# Mutations in a minibinder against a Lysobacter STAS/SEC14 domain-containing protein

The target was a STAS/SEC14 domain-containing protein from Lysobacter.

Target sequence (possibly a single domain): MTIQFRLSDDARLFEVRYVGPLDYAMRTRAVEAAQRRLKDGWVKQILIDFSDAWPVEPADPEQVEQFRKTLARATYPRGARIAFLNPPGEYDDDAIQVGRVSAHFVGRRFRDRRHALAWLRGRL

Starting binder: DFSRLFDPRTGRLTPLGRFLFLFLNDFFGFSSRFRVDPDNVTAEQFERILREAGISIEIEFFR

Backbone model:
């Protein structure tokens, strides 16, 4: 498993890129880890990049359900944003997006890195 | 750029190093698996943990 980190000079943007096979349990932990790190207020924007990750098949239904619950329950500090770039599987399928966005959830999916970064920086 | 995670004078994690260690710990559970105190992690311990967990990390700083 390879994980690549990129941190901006101002320490406000944190990029995490996963390389290799990814199951829903790992996706759940990625969201939880990002949420915890945003809570301490050190980093305001996180990009979680799945462009070189691929789904473990078949998906475990219990893991899928836990992931949906985690997304639905996620909360973020005021002003914090998370962008998900190229999550594996079919993003146009609402099964990956399922989970009501809470009033406090400020996260979006992207297929274009430049759009993700622009949104994280408040330019979209 | 692993060396930027540690203060060369004390050998302890910088604030950046602590942030990355805590992120990885939340993801992989290092504290429970390796009985490590995040406040006292050395460079050798961190490298050993990554090796034993089979995790390769790459770190880049950018503008």
């Amino acid at each position: 498993m390879t994980i690549q980190f990129r941190l901006s000079d101002d320490a406000r943007l944190f990029e995490v890129r996963y390389v290799g096979p990814l199951d829903y349990a790992m996706r759940t932990r990625a969201v939880e880890a990002a949420q915890r790190r945003l809570k301490d207020g050190w980093v305001k924007q996180i990009l979680i990049d799945f462009s070189d990750a691929w789904p473990v098949e078949p998906a475990d239904p219990e893991q899928v359900e836990q992931f949906r619950k985690t997304l639905a329950r996620a909360t973020y500090p005021r002003g914090a944003r998370i962008a998900f770039l190229n999550p594996p599987g079919e993003y146009d399928d609402d099964a990956i997006q399922v989970g009501r966005v809470s009033a406090h959830f400020v996260g979006r999916r992207f297929r274009d890195r430049r759009h993700a970064l622009a949104w994280l920086r408040g330019r979209l | 750029d692993f060396s930027r995670l540690f203060d060369p004078r004390t050998g302890r994690l910088t604030p950046l190093g602590r942030f990355l260690f805590l992120f990885l710990n939340d993801f992989f559970g290092f504290s429970s698996r390796f009985r490590v105190d995040p406040d006292n992690v050395t460079a050798e311990q961190f490298e050993r943990i990554l090796r034993e967990a089979g995790i390769s990390i790459e770190i880049e700083f950018f503008r």

All structures and effects on binding described here were computed rather than measured.

## p.Leu20Trp

The mutation p.Leu20Trp, in the binder's interface helix, was predicted to strongly disfavor binding. Leu20 had rested against target Phe5 and Phe14, whereas the variant could not be placed reliably on the target. The indole was probably too bulky for this hydrophobic site, and the starting design remained the running best.

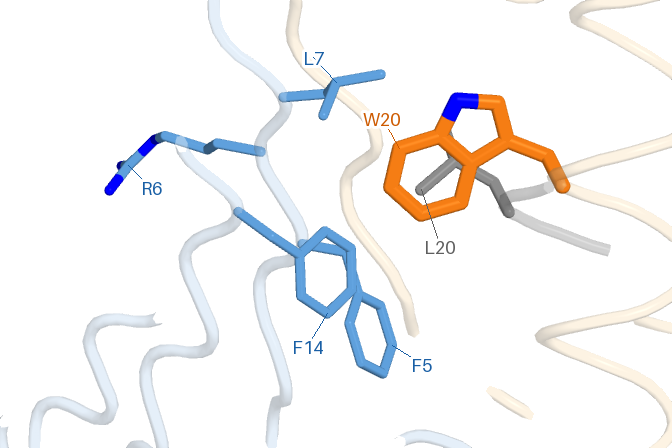
The p.Leu20Trp site, with the old side chain gray, the new one orange, and target Phe5, Arg6, Leu7 and Phe14 blue. The close-ups each come from a single predicted structure, whose polar contacts are dashed; the description keeps to bonds found in a majority of the models.

## p.Gly54Ile

For the p.Gly54Ile variant, predicted affinity fell relative to the running best. Gly54, in a binder loop, had only grazed target Met1, and isoleucine found no lasting partner. Among other shifts, binder Leu20 and Ile59 lost contact with target Phe5. The loop may need glycine's flexibility to position the strand that follows.

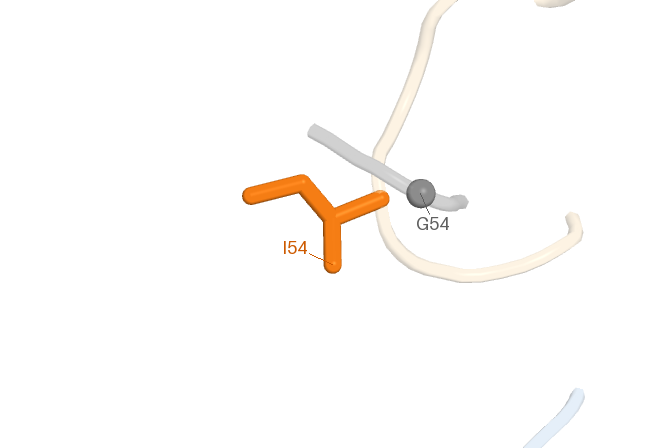
The binder around p.Gly54Ile, with no target residue near enough to show.

## p.Leu22Ile

In the prediction, p.Leu22Ile left the binder holding the target more tightly, and it was carried forward. Both side chains lay against target Arg37 from the helix, while binder Asp26 lost its salt bridge to that arginine. These contacts did not explain the gain.

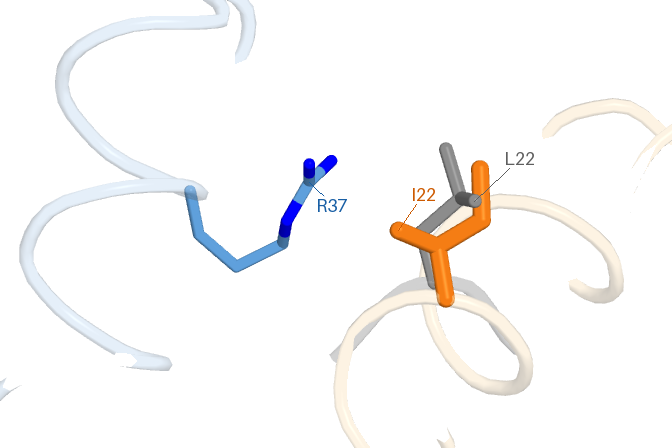
The p.Leu22Ile site beside target Arg37.

## p.Phe27Glu

Further along the helix, p.Phe27Glu was predicted to favor binding and was kept. Phe27 had touched target Tyr18, Met26, Arg29 and Ala30. Glutamate gave up Met26, retained the backbone hydrogen bond to Arg29 and added a hydrogen bond to Tyr18, suggesting that this site suits a polar partner for the tyrosine hydroxyl. Binder Asp26 also regained its salt bridge to target Arg37.

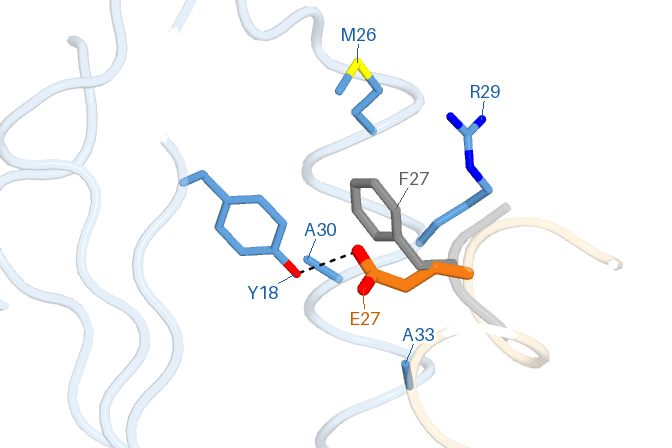
The p.Phe27Glu site among target Tyr18, Met26, Arg29, Ala30 and Ala33.

## p.Glu58Met

With p.Glu58Met, computed affinity stayed about level, and the mutation was not kept. This binder strand position lost a hydrogen bond to target Gln4 and a contact with Thr2, but its backbone still paired with target Ile3 and Phe5. That pairing probably mattered more than the side chain.

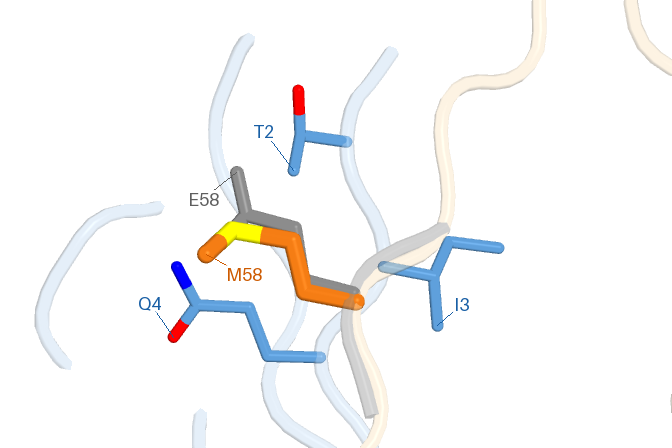
The p.Glu58Met site alongside target Thr2, Ile3 and Gln4.

## p.Leu16Tyr + p.Ile59Pro

Together, p.Leu16Tyr + p.Ile59Pro were expected to leave the binder far less tightly bound. Binder helix position 16 moved from target Trp42 to Leu7, and strand position 59 from target Leu7 to Phe5. Proline lacks a backbone amide hydrogen and tends to distort strands, making it a plausible cause, although neither mutation was tested alone.

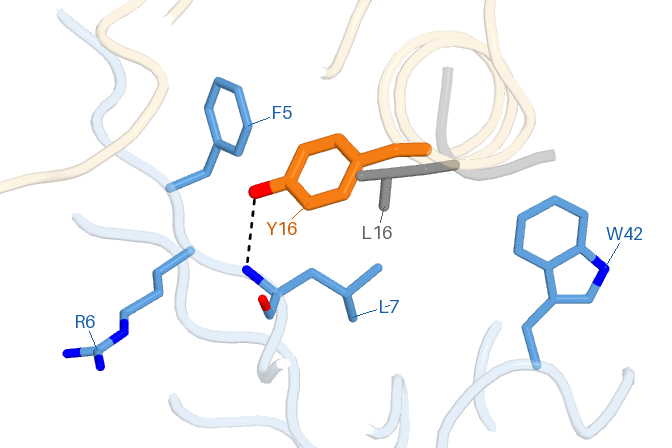
The p.Leu16Tyr site with target Phe5, Arg6, Leu7 and Trp42.

## p.Leu16Gln

Near the start of the helix, p.Leu16Gln favored binding in the model and joined the running best. Glutamine leaned on target Trp42 as leucine had, while binder Ser56 and Glu58 lost contact with target Thr2. An amide may suit this position better than a hydrocarbon, but the contacts offered no clear reason.

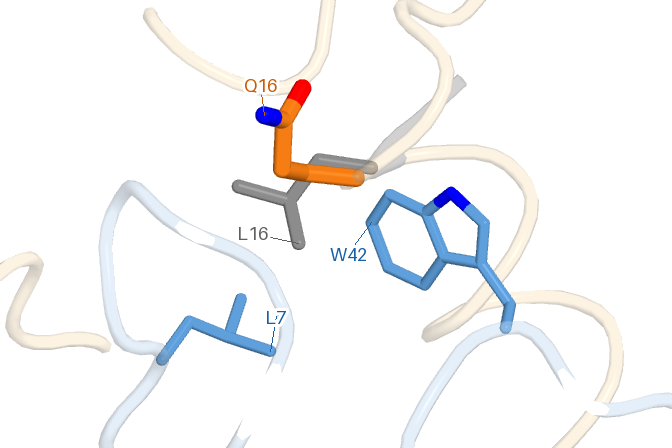
The p.Leu16Gln site near target Leu7 and Trp42.

## p.Ile57Pro

Predicted affinity fell sharply for the p.Ile57Pro variant. Proline still touched target Phe5, as isoleucine had, and nearby binder residues even gained contacts. The penalty may instead have come from proline's rigid ring straining the strand that paired with the target.

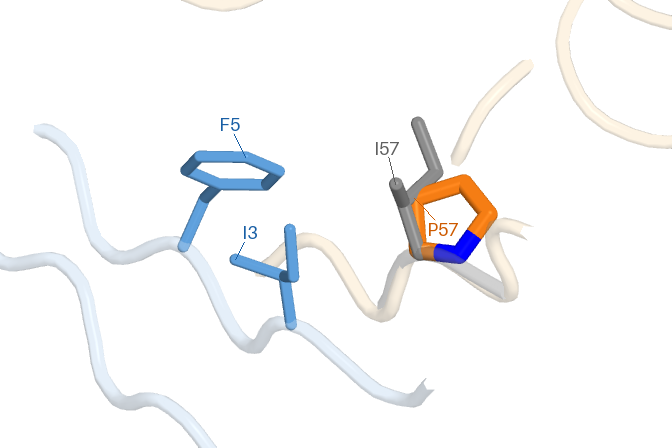
The p.Ile57Pro site beside target Ile3 and Phe5.

## p.Phe61Lys

As modelled, p.Phe61Lys left the binder attached much more weakly. Phe61, on the binder strand, had sat against target Leu7, which lysine hardly reached. Neighboring Phe62 also lost its side-chain contact with that leucine and its backbone hydrogen bond to target Asp9. Replacing a hydrophobic ring with a charge probably loosened this end of the strand.

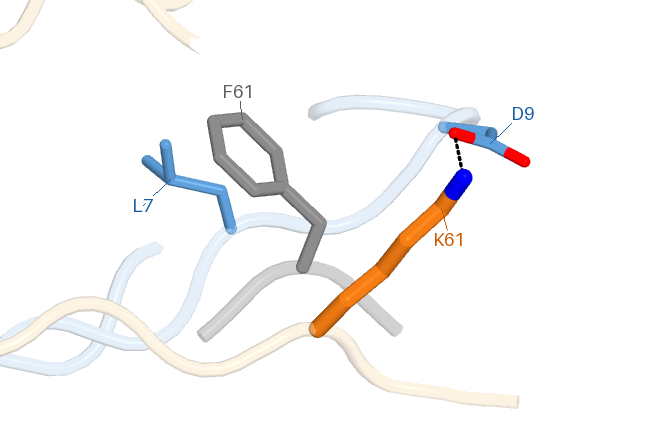
The p.Phe61Lys site with target Leu7 and Asp9.

## p.Asp26Glu + p.Glu60Ser

The combination p.Asp26Glu + p.Glu60Ser was predicted to strongly disfavor binding. On the helix, Asp26 had formed salt bridges with target Arg36 and Arg37, but glutamate bridged only to Arg36. On the strand, Ser60 kept the backbone pairing but lost Glu60's salt bridge and packing with target Arg6. Poorer charge pairing may explain the drop, though the two mutations' effects were not separated.

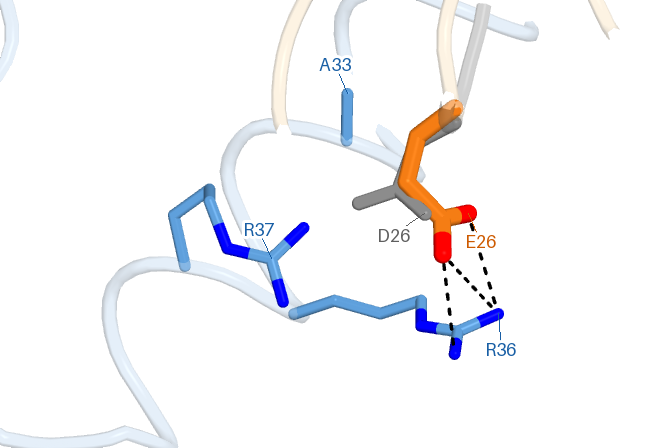
The p.Asp26Glu site facing target Ala33, Arg36 and Arg37.

## p.Arg4Lys

For p.Arg4Lys, modelled affinity stayed about level with the running best, which retained arginine. In a binder loop, Arg4 had only brushed target Asp9, and lysine made no persistent contact. Exchanging one positive side chain for another apparently mattered little here.

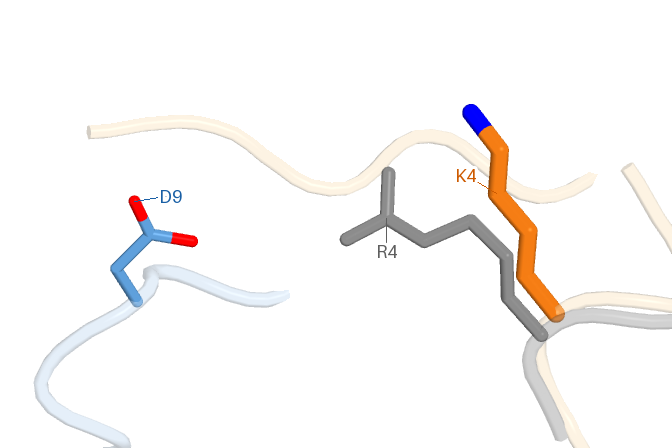
The p.Arg4Lys site near target Asp9.

## p.Leu20Ile + p.Phe61Arg

The pair p.Leu20Ile + p.Phe61Arg was expected to loosen binding. Binder Ile20 kept leucine's contact with target Phe5 but lost Leu7 and Phe14. Arg61 merely skimmed target Arg6 and Leu7, and binder Phe62 again lost its backbone bond to target Asp9. This resembled p.Phe61Lys, although either mutation could have contributed.

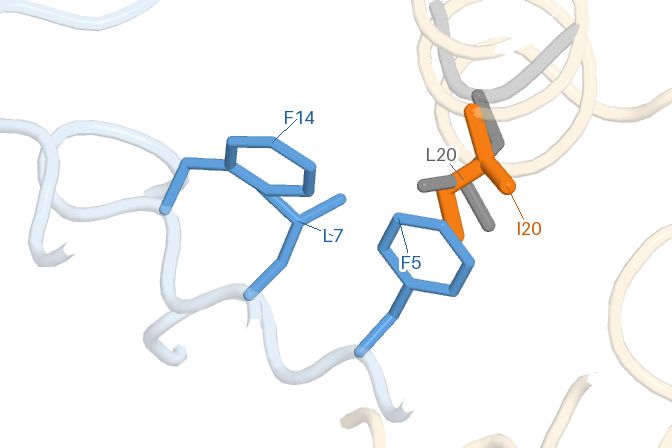
The p.Leu20Ile site with target Phe5, Leu7 and Phe14.

## p.Phe62Val

At the end of the binder strand, p.Phe62Val had a roughly neutral predicted influence and was not adopted. Valine still touched target Arg6 and Ser8 and kept the backbone bond to Leu7. It gave up packing with target Leu7 and Leu13 and the backbone bond to Asp9, suggesting that the ring was dispensable.

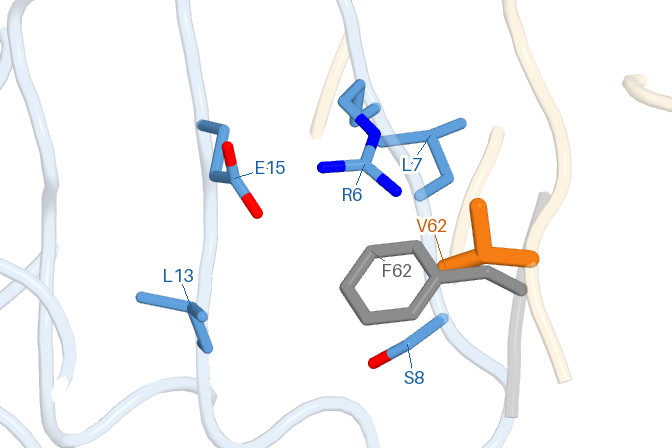
The p.Phe62Val site among target Arg6, Leu7, Ser8, Leu13 and Glu15.

## p.Phe62Thr

Computed affinity stayed about level for p.Phe62Thr, so phenylalanine remained. Threonine lost the ring's packing but preserved the backbone bonds to target Leu7 and Asp9, adding a hydrogen bond to the Leu7 backbone. Staying paired with the target seemed more important here than bulk.

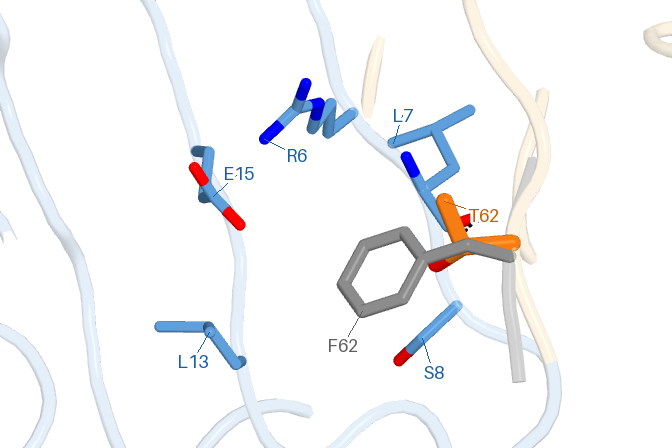
The p.Phe62Thr site among target Arg6, Leu7, Ser8, Leu13 and Glu15.

## p.Leu20Val + p.Ile57Val

Jointly, p.Leu20Val + p.Ile57Val were predicted to tighten binding, and both were carried forward. Both valines kept contact with target Phe5, and Val20 retained target Leu7 while releasing Phe14. Binder Gln16 moved from target Trp42 to Ala11 and hydrogen-bonded to the backbone of target Ser8 and Asp9. Smaller side chains may have let the helix settle differently, but neither mutation could be credited alone.

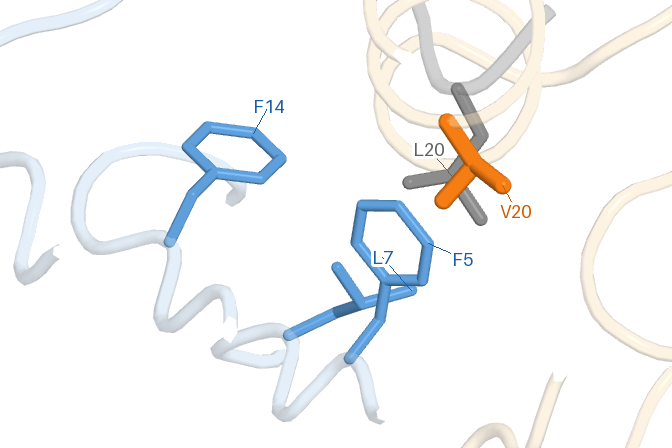
The p.Leu20Val site with target Phe5, Leu7 and Phe14.

## p.Glu27Trp

Within the binder helix, p.Glu27Trp disfavored binding in the prediction. In the running best, Glu27 had a hydrogen bond to target Tyr18 and a salt bridge to Arg29. Tryptophan lost both despite spreading onto target Val16, and binder Arg4 and Gln16 lost their bonds to target Asp9. Wider packing apparently did not make up for the lost polar interactions.

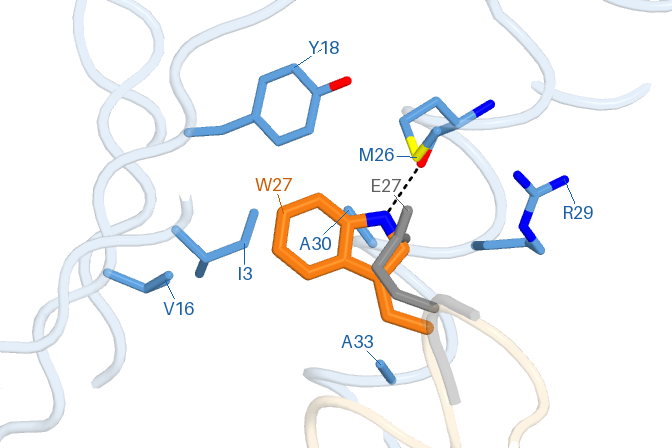
The p.Glu27Trp site with target residues including Val16, Tyr18, Met26 and Arg29.

## p.Glu27Gln

For the p.Glu27Gln variant, predicted affinity was about unchanged, and glutamate stayed. Glutamine lost the salt bridge to target Arg29 but kept the hydrogen bond to Tyr18, and it bonded to the backbone of target Met26 instead of Ala30. Hydrogen bonding therefore seemed to matter more than charge.

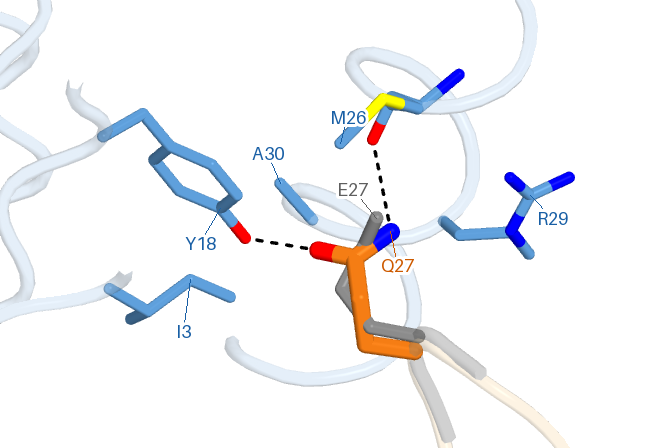
The p.Glu27Gln site with target Ile3, Tyr18, Met26, Arg29 and Ala30.

## p.Glu60Asn

In the model, p.Glu60Asn left the binder bound about as tightly, and it was not kept. Asparagine preserved the strand's backbone bonds to target Phe5 and Leu7 but lost the salt bridge and packing with Arg6. Losing that bridge was thus unlikely to explain the p.Asp26Glu + p.Glu60Ser result by itself.

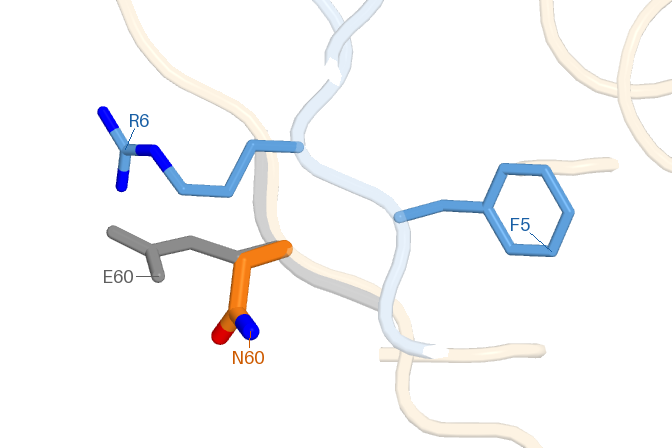
The p.Glu60Asn site beside target Phe5 and Arg6.

## The final design and what the predictions favored

The overall best carried p.Leu16Gln + p.Leu20Val + p.Leu22Ile + p.Phe27Glu + p.Ile57Val. It was predicted to bind far better than the starting design, with a confidently modelled interface.

Final binder: DFSRLFDPRTGRLTPQGRFVFIFLNDEFGFSSRFRVDPDNVTAEQFERILREAGISVEIEFFR

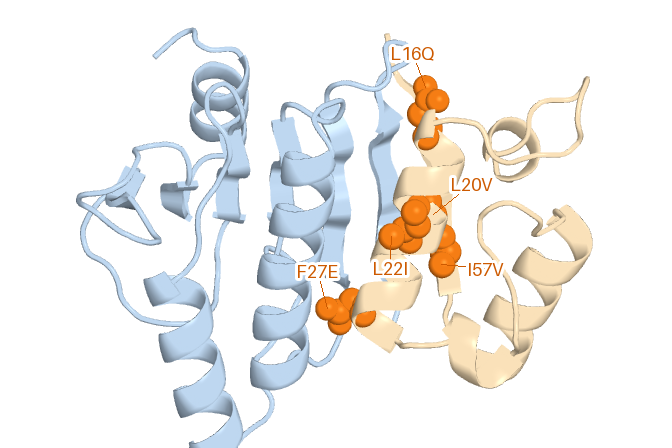
The final complex, with the target pale blue, the binder pale orange and the mutated side chains as orange spheres.

The predictions favored a binder strand, residues 56 to 62, paired through its backbone with target Ile3 to Asp9. Its hydrophobic Val57, Ile59 and Phe61 covered target Phe5 and Leu7, while binder positions 58, 60 and 62 tolerated the single substitutions tried.

On the binder helix, Phe19, Phe23, Leu24 and Phe28 supplied hydrophobic contacts but were never varied. The predictions preferred glutamine at 16, isoleucine at 22, and compact valines at 20 and strand position 57 together. Position 27 did best with glutamate or glutamine hydrogen-bonded to target Tyr18, next to binder Asp26 bridging target Arg36 and Arg37.

The predictions argued against tryptophan at binder position 20, aromatic rings at 27, isoleucine in place of Gly54, proline in the strand, a positive charge in place of Phe61, and the combination p.Asp26Glu + p.Glu60Ser.